# Nanobody mutations at the surface of an XRE-family regulator

The starting design is a 124-residue nanobody (VHH) set against a largely helical surface of a Neobacillus transcriptional regulator with an XRE-family helix-turn-helix domain. All structures and binding effects described here are computed predictions, not measurements.

Target sequence: MTEAKKDTYIGTGLRRLRKERGWTQEELAGKSKLEPRTIQKLESNENTPTLNTICSLAESFEMEHWEFLKNIKDEMVYRYAEKKHPKS

Starting nanobody: QVQLQESGGGLVQAGESLRLSCAASGGTLSDYIMGWFRQAPGKEREFVASILWSGGSTYAMDFVKGRFTISRDNSKNTLYLQMNSLKPEDTAVYYCAAVGISDTSDSKNPFSYWGQGTQVTVSS

Co-folded model of the target and the binder:
């Protein structure tokens, strides 16, 4: 069993794509049917996206989800989270 | 800190062309998206076009597609908007704007830095 889990964040690429369209975070939230706070947390790399969230975002940019991910792949941030065992 | 200065506005007849320039200073632009917005009298400011500075990829709104071209000159740190086939409804103050690609501030404005604007007036 792996003790490390790679969390994948899309915030950098998402923010770039939104800015390229001249959208505010509130406009993207409306187009993607997500809450503005959700967009804020995604763009700041505080939350990882679910697959449903990725699909909703991609639709707002008129992309298939795999095109969206391909577009942002070099801007993804990866963090490893390890379970801490009680010291004994 | 990026500072932006527009020029090239003026009065033209419908059907004519005009090129706007925006000189950028105060930093490296390679990590920026540059863009043009416009605001007509009594209307909200609206996005026109953008360019990803380092790669040069562009995006433009449908209402200007085929007529306006955004471009940049790296050696002069200058953004351009070539406006062809101008119509009276293109009359507005045009603003140059910039935002850092990695800017993490939460903003209700799409761009962080703005020029003073340049007036374009198209008479019929």

Nanobody numbering is sequential along the chain, and target residues are identified as such. In CDR1, Ile33 rests on target Lys19 and Glu20. Framework Phe47 covers target Arg21 and Gly22, while in CDR2 Ser50 hydrogen-bonds to the target Glu20 backbone and Tyr59 lies against target Arg21. In CDR3, Val99 packs against target Lys19, to which Gly100 and Asp103 make backbone hydrogen bonds. Ile101 meets target Arg16, and Pro110 sits on target Gly22 and Thr24.

Each mutant is built on and compared with the baseline, the best design up to that point.

## CDR2 and its neighbours

Gly55→Arg scores above the starting design and becomes the baseline. Glycine has no steady contact, whereas arginine approaches target Arg16, a like-charge pairing that does not explain the gain. The benefit may be indirect: Ser50 now packs against target Glu20, and Ile101 gains a backbone hydrogen bond to target Lys19.

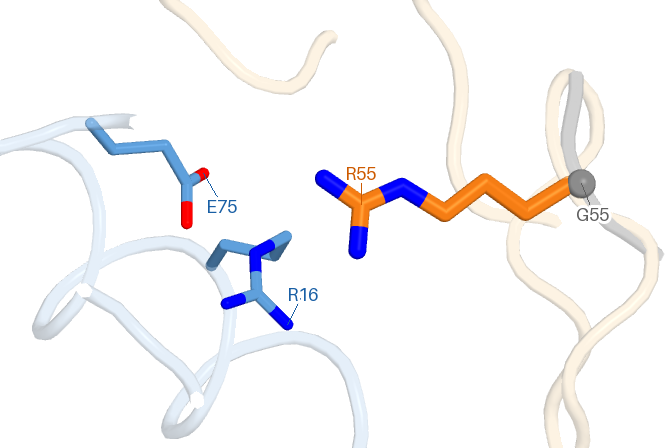
Gly55→Arg with target Arg16 and Glu75; close-ups show the old side chain in gray, the new in orange and target residues in blue. The close-ups each come from a single predicted structure, whose polar contacts are dashed; the text counts only contacts that most of the models share.

Tyr59→Gly with Ser102→Asp scores below the baseline. The aromatic ring leaves target Arg21, and CDR3 position 102, formerly grazing target Arg15 and Lys19, engages target Lys6 in a shifted pose. Contacts with target Lys19, Glu20 and Gly22 are lost, and the new ones apparently do not compensate.

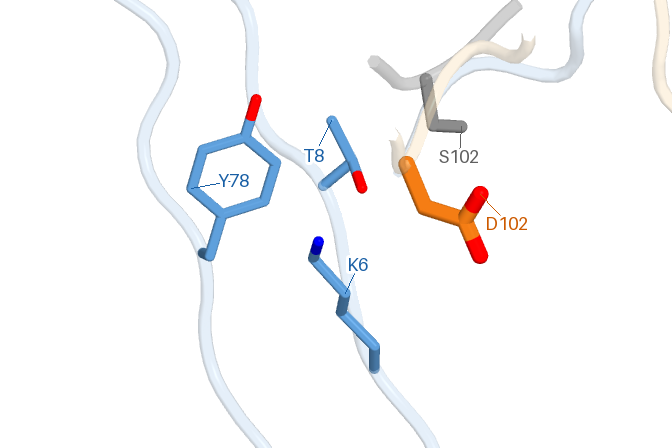
Ser102→Asp with target Lys6, Thr8 and Tyr78, the old binder laid onto the new pose.

The Ile33→Glu, Ser57→Asp mutant scores far below the baseline, with no reliable pose. Ile33 supplies nonpolar packing against target Lys19 and Glu20, and Ser57 just reaches Glu20. Two new carboxylates near that glutamate may be repelled.

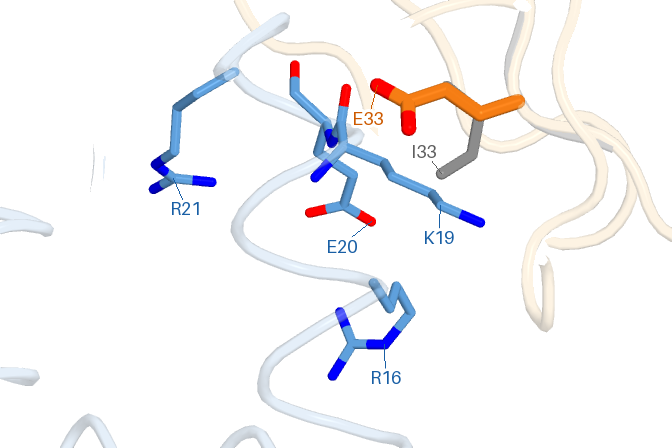
Ile33→Glu with target Arg16, Lys19, Glu20 and Arg21, the mutant laid onto the earlier pose.

Ser50→Thr plus Tyr59→Ala also scores far below, and its placement is uncertain. A branched side chain could disturb the hydrogen bond to the target Glu20 backbone, while alanine cannot cover target Arg21 as tyrosine does. Either could account for the loss.

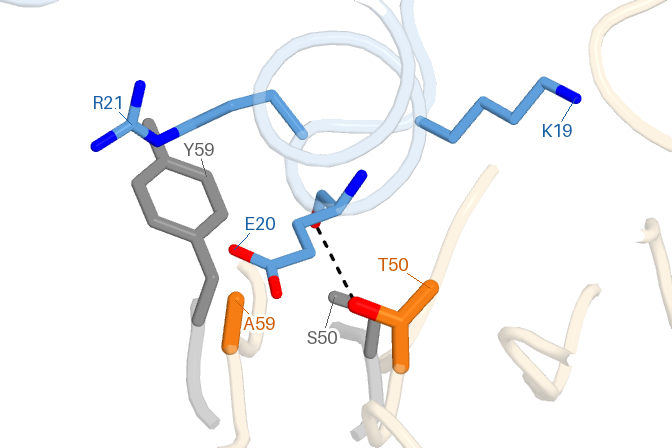
Ser50→Thr and Tyr59→Ala with target Lys19, Glu20 and Arg21.

Ile33→Ala together with Lys108→Ile scores far below the baseline and yields no dependable model. Lys108 in CDR3 only brushes target Thr24, so reduced packing by position 33 against target Lys19 and Glu20 is a plausible, though unisolated, cause.

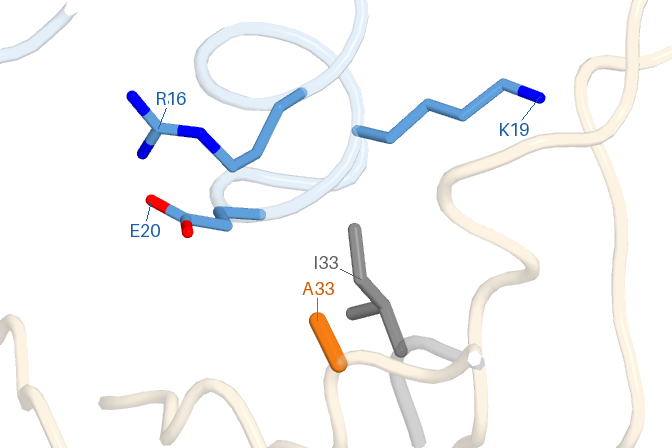
Ile33→Ala with target Arg16, Lys19 and Glu20.

With Arg55→Tyr and Ser107→Ile, the design scores below the baseline and lacks a settled pose. Removing the like charge beside target Arg16 does not help in this pairing. Isoleucine may also suit the polar target stretch from Thr24 to Glu26 less well than Ser107, which skims it.

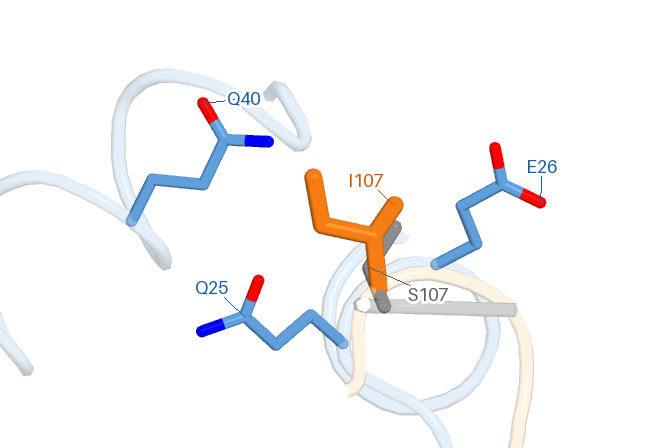
Ser107→Ile with target Gln25, Glu26 and Gln40.

Leu52→Thr combined with Phe111→Asn scores far below, without a trustworthy pose. Leu52 lightly touches target Arg16 and Glu20, and Phe111 in CDR3 does likewise at target Lys19 and Gly22. Such faint contacts hardly explain the drop; these hydrophobic residues may support the nanobody's own loops.

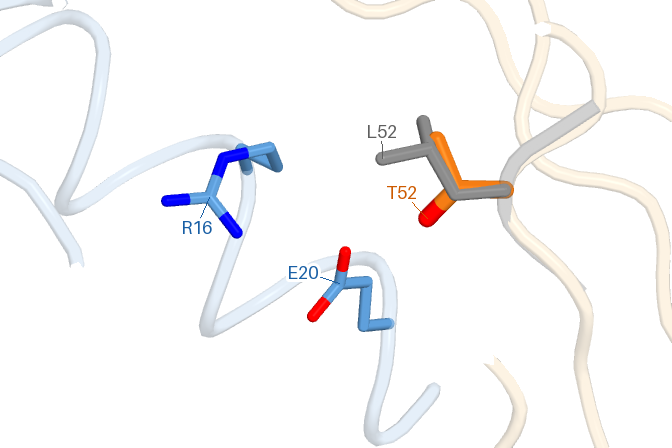
Leu52→Thr with target Arg16 and Glu20, the mutant laid onto the earlier pose.

## CDR3 around target Lys19 and the adjoining loop

Lys108→Arg with Pro110→Val scores about level with the baseline and is not retained. Arginine, like lysine, grazes target Thr24. Valine extends the proline's packing to target Lys19 and Trp23, but Ile101 loses its backbone bond to that lysine, perhaps offsetting the gain.

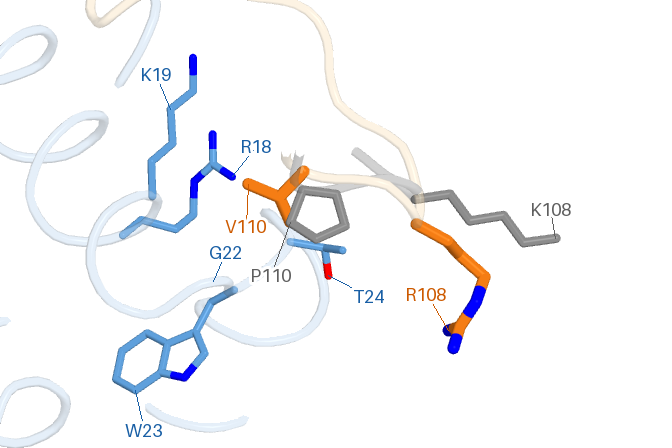
Pro110→Val and Lys108→Arg with target Arg18, Lys19, Gly22, Trp23 and Thr24.

Val99→Leu alone scores far below the baseline, leaving the pose unresolved. Valine packs against target Lys19, and since leucine is also hydrophobic, size or shape is the likely problem.

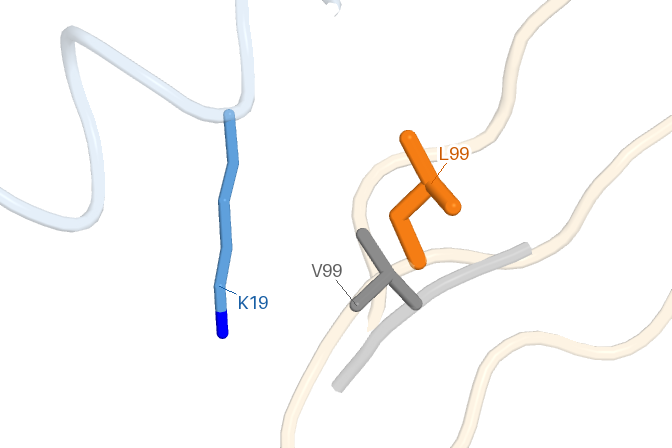
Val99→Leu with target Lys19, the mutant laid onto the earlier pose.

The pair Asp103→Ser and Pro110→Ile scores far below, again with no reliable placement. In the baseline, these positions provide a backbone hydrogen bond to target Lys19 and packing on target Gly22 and Thr24. Losing an acid near the lysine or crowding the loop could each be responsible.

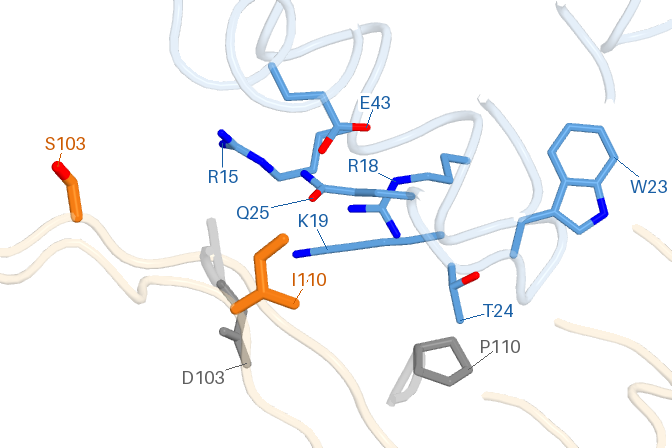
Pro110→Ile and Asp103→Ser with target Arg15, Arg18, Lys19, Trp23, Thr24, Gln25 and Glu43, the mutant laid onto the earlier pose.

Pro110→His scores below the baseline. Histidine keeps the contact with target Gly22 but not Thr24, while Val99's packing and Ile101's backbone bond at target Lys19 disappear. The larger ring seems to unseat CDR3.

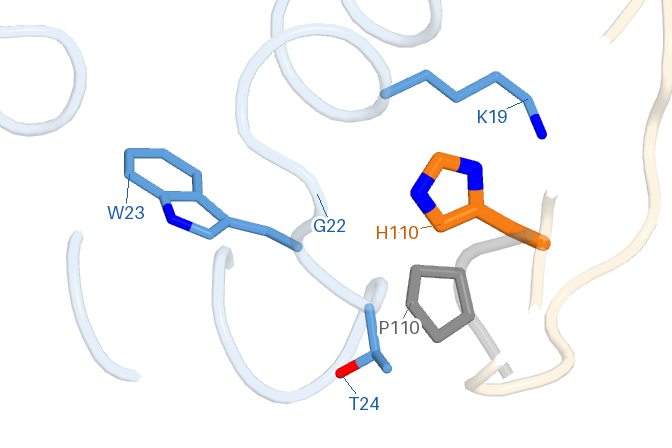
Pro110→His with target Lys19, Gly22, Trp23 and Thr24.

For Arg55→Tyr with Val99→Ile, the design scores far below and has no credible pose. Enlarging the valine against target Lys19 may again be costly, but the tyrosine replacing arginine near target Arg16 also appeared in an earlier unfavorable mutant.

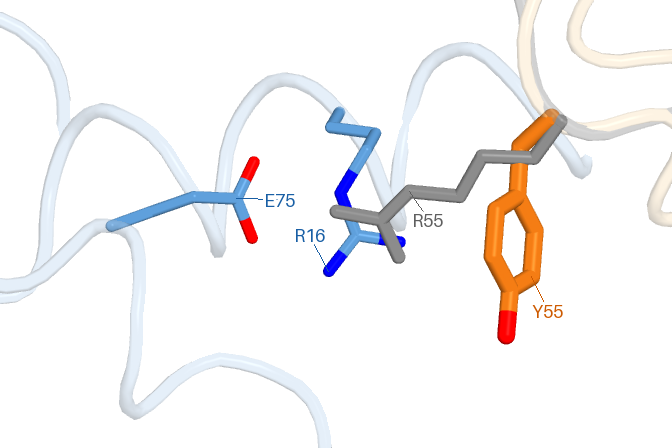
Arg55→Tyr with target Arg16 and Glu75, the mutant laid onto the earlier pose.

Gly100→Asp scores on a par with the baseline, which stays in place. The backbone bond to target Lys19 survives. Ile101 trades its own backbone bond from target Lys19 to Arg15 and packs on target Arg16, while Pro110 leaves target Thr24, so gains and losses appear to cancel.

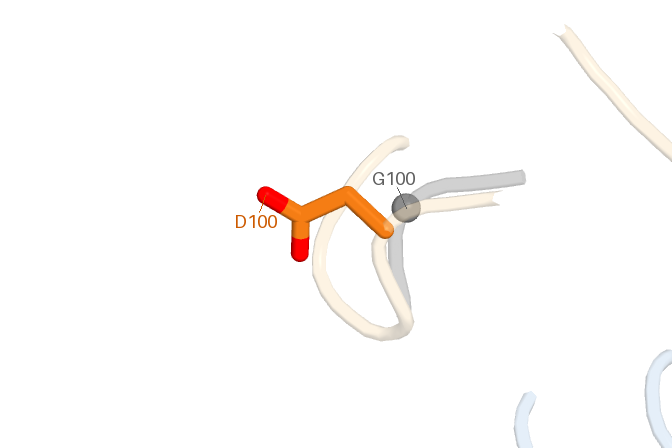
Gly100→Asp, with no target residue close enough to be drawn.

Thr104→Lys plus Ser107→Thr scores below the baseline. Both positions keep their marginal contacts, with target Arg15 and target Thr24 to Glu26 respectively. The contacts offer no explanation, although lysine near that arginine could be unfavorable.

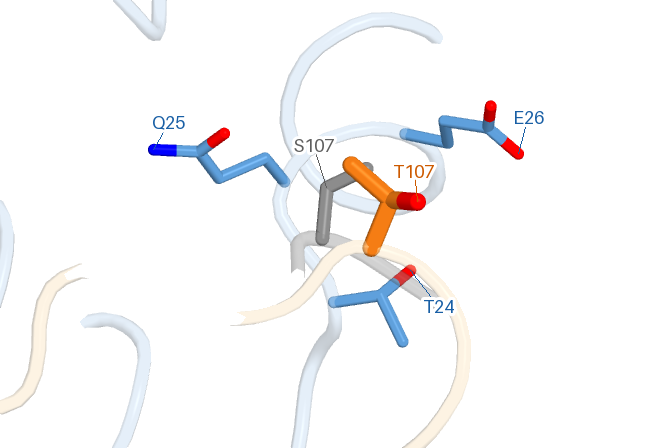
Ser107→Thr with target Thr24, Gln25 and Glu26.

Asn109→Val scores much the same as the baseline and is set aside. Either side chain only skims target Thr24. Thr104 gains packing on target Arg15 as Pro110 loses it on target Thr24, an apparently even exchange.

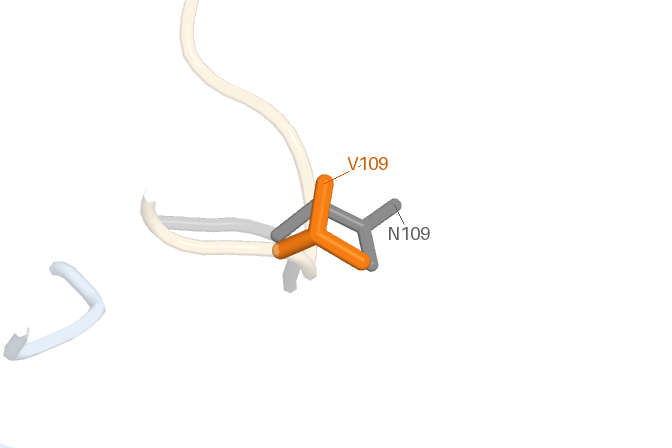
Asn109→Val, with no target residue near enough to be drawn.

Gly100→Asp with Phe111→Tyr scores above the baseline, and both mutations are carried forward. Where phenylalanine makes only glancing contact, tyrosine packs against target Lys19 and hydrogen-bonds to its backbone. Asp100 keeps its backbone bond to the lysine, and Ile101 gains one to target Arg15. Because Asp100 alone is neutral, the added hydroxyl probably drives the gain, possibly helped by the aspartate.

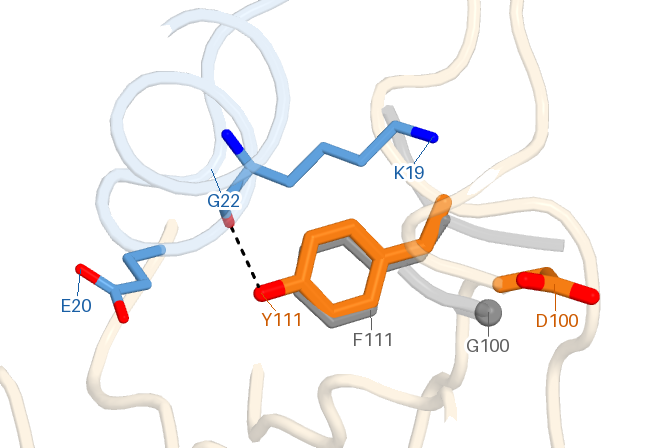
Phe111→Tyr and Gly100→Asp with target Lys19, Glu20 and Gly22.

Ile101→Tyr with Pro110→Thr scores above this new baseline and replaces it. Tyr101 retains the isoleucine's contacts with target Arg15 and Arg16, though not its bond to Lys19, and reaches target Thr12 and Glu75, hydrogen-bonding to the latter. Thr110 exchanges packing on target Thr24 for Trp23, stays on target Gly22 and adds a backbone bond to target Lys19.

The pose shifts, and Asp100 and Asp103 release target Lys19. Ser30 and Ser54 now meet target Tyr78, and Asp31 forms a salt bridge with target Arg79. The broader footprint plausibly explains the gain, which cannot be assigned to either mutation alone.

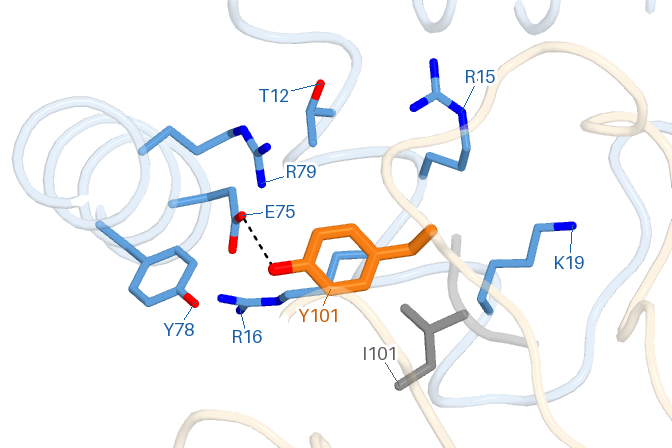
Ile101→Tyr with target Thr12, Arg15, Arg16, Lys19, Glu75, Tyr78 and Arg79.

## The assembled interface

The best design carries Gly55→Arg, Gly100→Asp, Ile101→Tyr, Pro110→Thr and Phe111→Tyr. It scores far above the start, with a confidently predicted interface.

Final nanobody: QVQLQESGGGLVQAGESLRLSCAASGGTLSDYIMGWFRQAPGKEREFVASILWSRGSTYAMDFVKGRFTISRDNSKNTLYLQMNSLKPEDTAVYYCAAVDYSDTSDSKNTYSYWGQGTQVTVSS

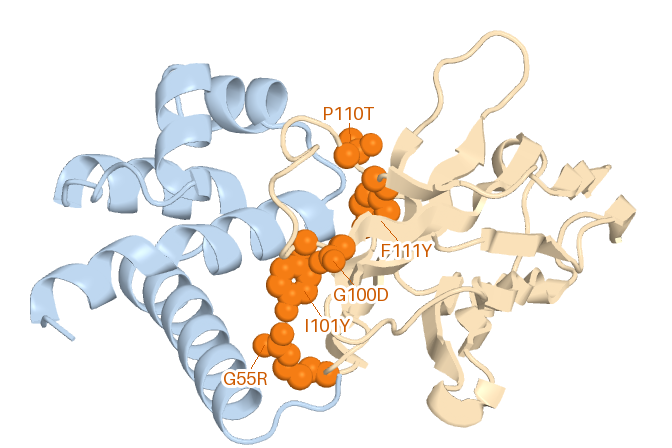
The final complex, with the target in pale blue, the nanobody in pale orange and side chains that differ from the start as orange spheres.

The predictions favor a binder that encloses target Lys19, using compact Val99 and hydrophobic Ile33 for packing, Tyr111 for packing and hydrogen bonding, and backbone bonds from Ser107, Asn109 and Thr110. Alongside, small polar Ser50 bonds to the target Glu20 backbone, and aromatic Phe47 and Tyr59 cover target Arg21. The target's Gly22–Trp23 loop suits a modest side chain at position 110.

The favored pose also reaches the target's helix bearing Glu75, Tyr78 and Arg79. There, Tyr101 offers a ring and a hydroxyl, Asp31 pairs with the arginine, and Arg55 packs on the tyrosine and forms a salt bridge with the glutamate, despite its proximity to target Arg16.

The predictions argue most directly against leucine at position 99 and histidine at 110. Paired mutations also suggest avoiding acids near target Glu20, tyrosine at position 55, and smaller replacements for Ile33, Leu52, Tyr59 or the aromatic residue at 111.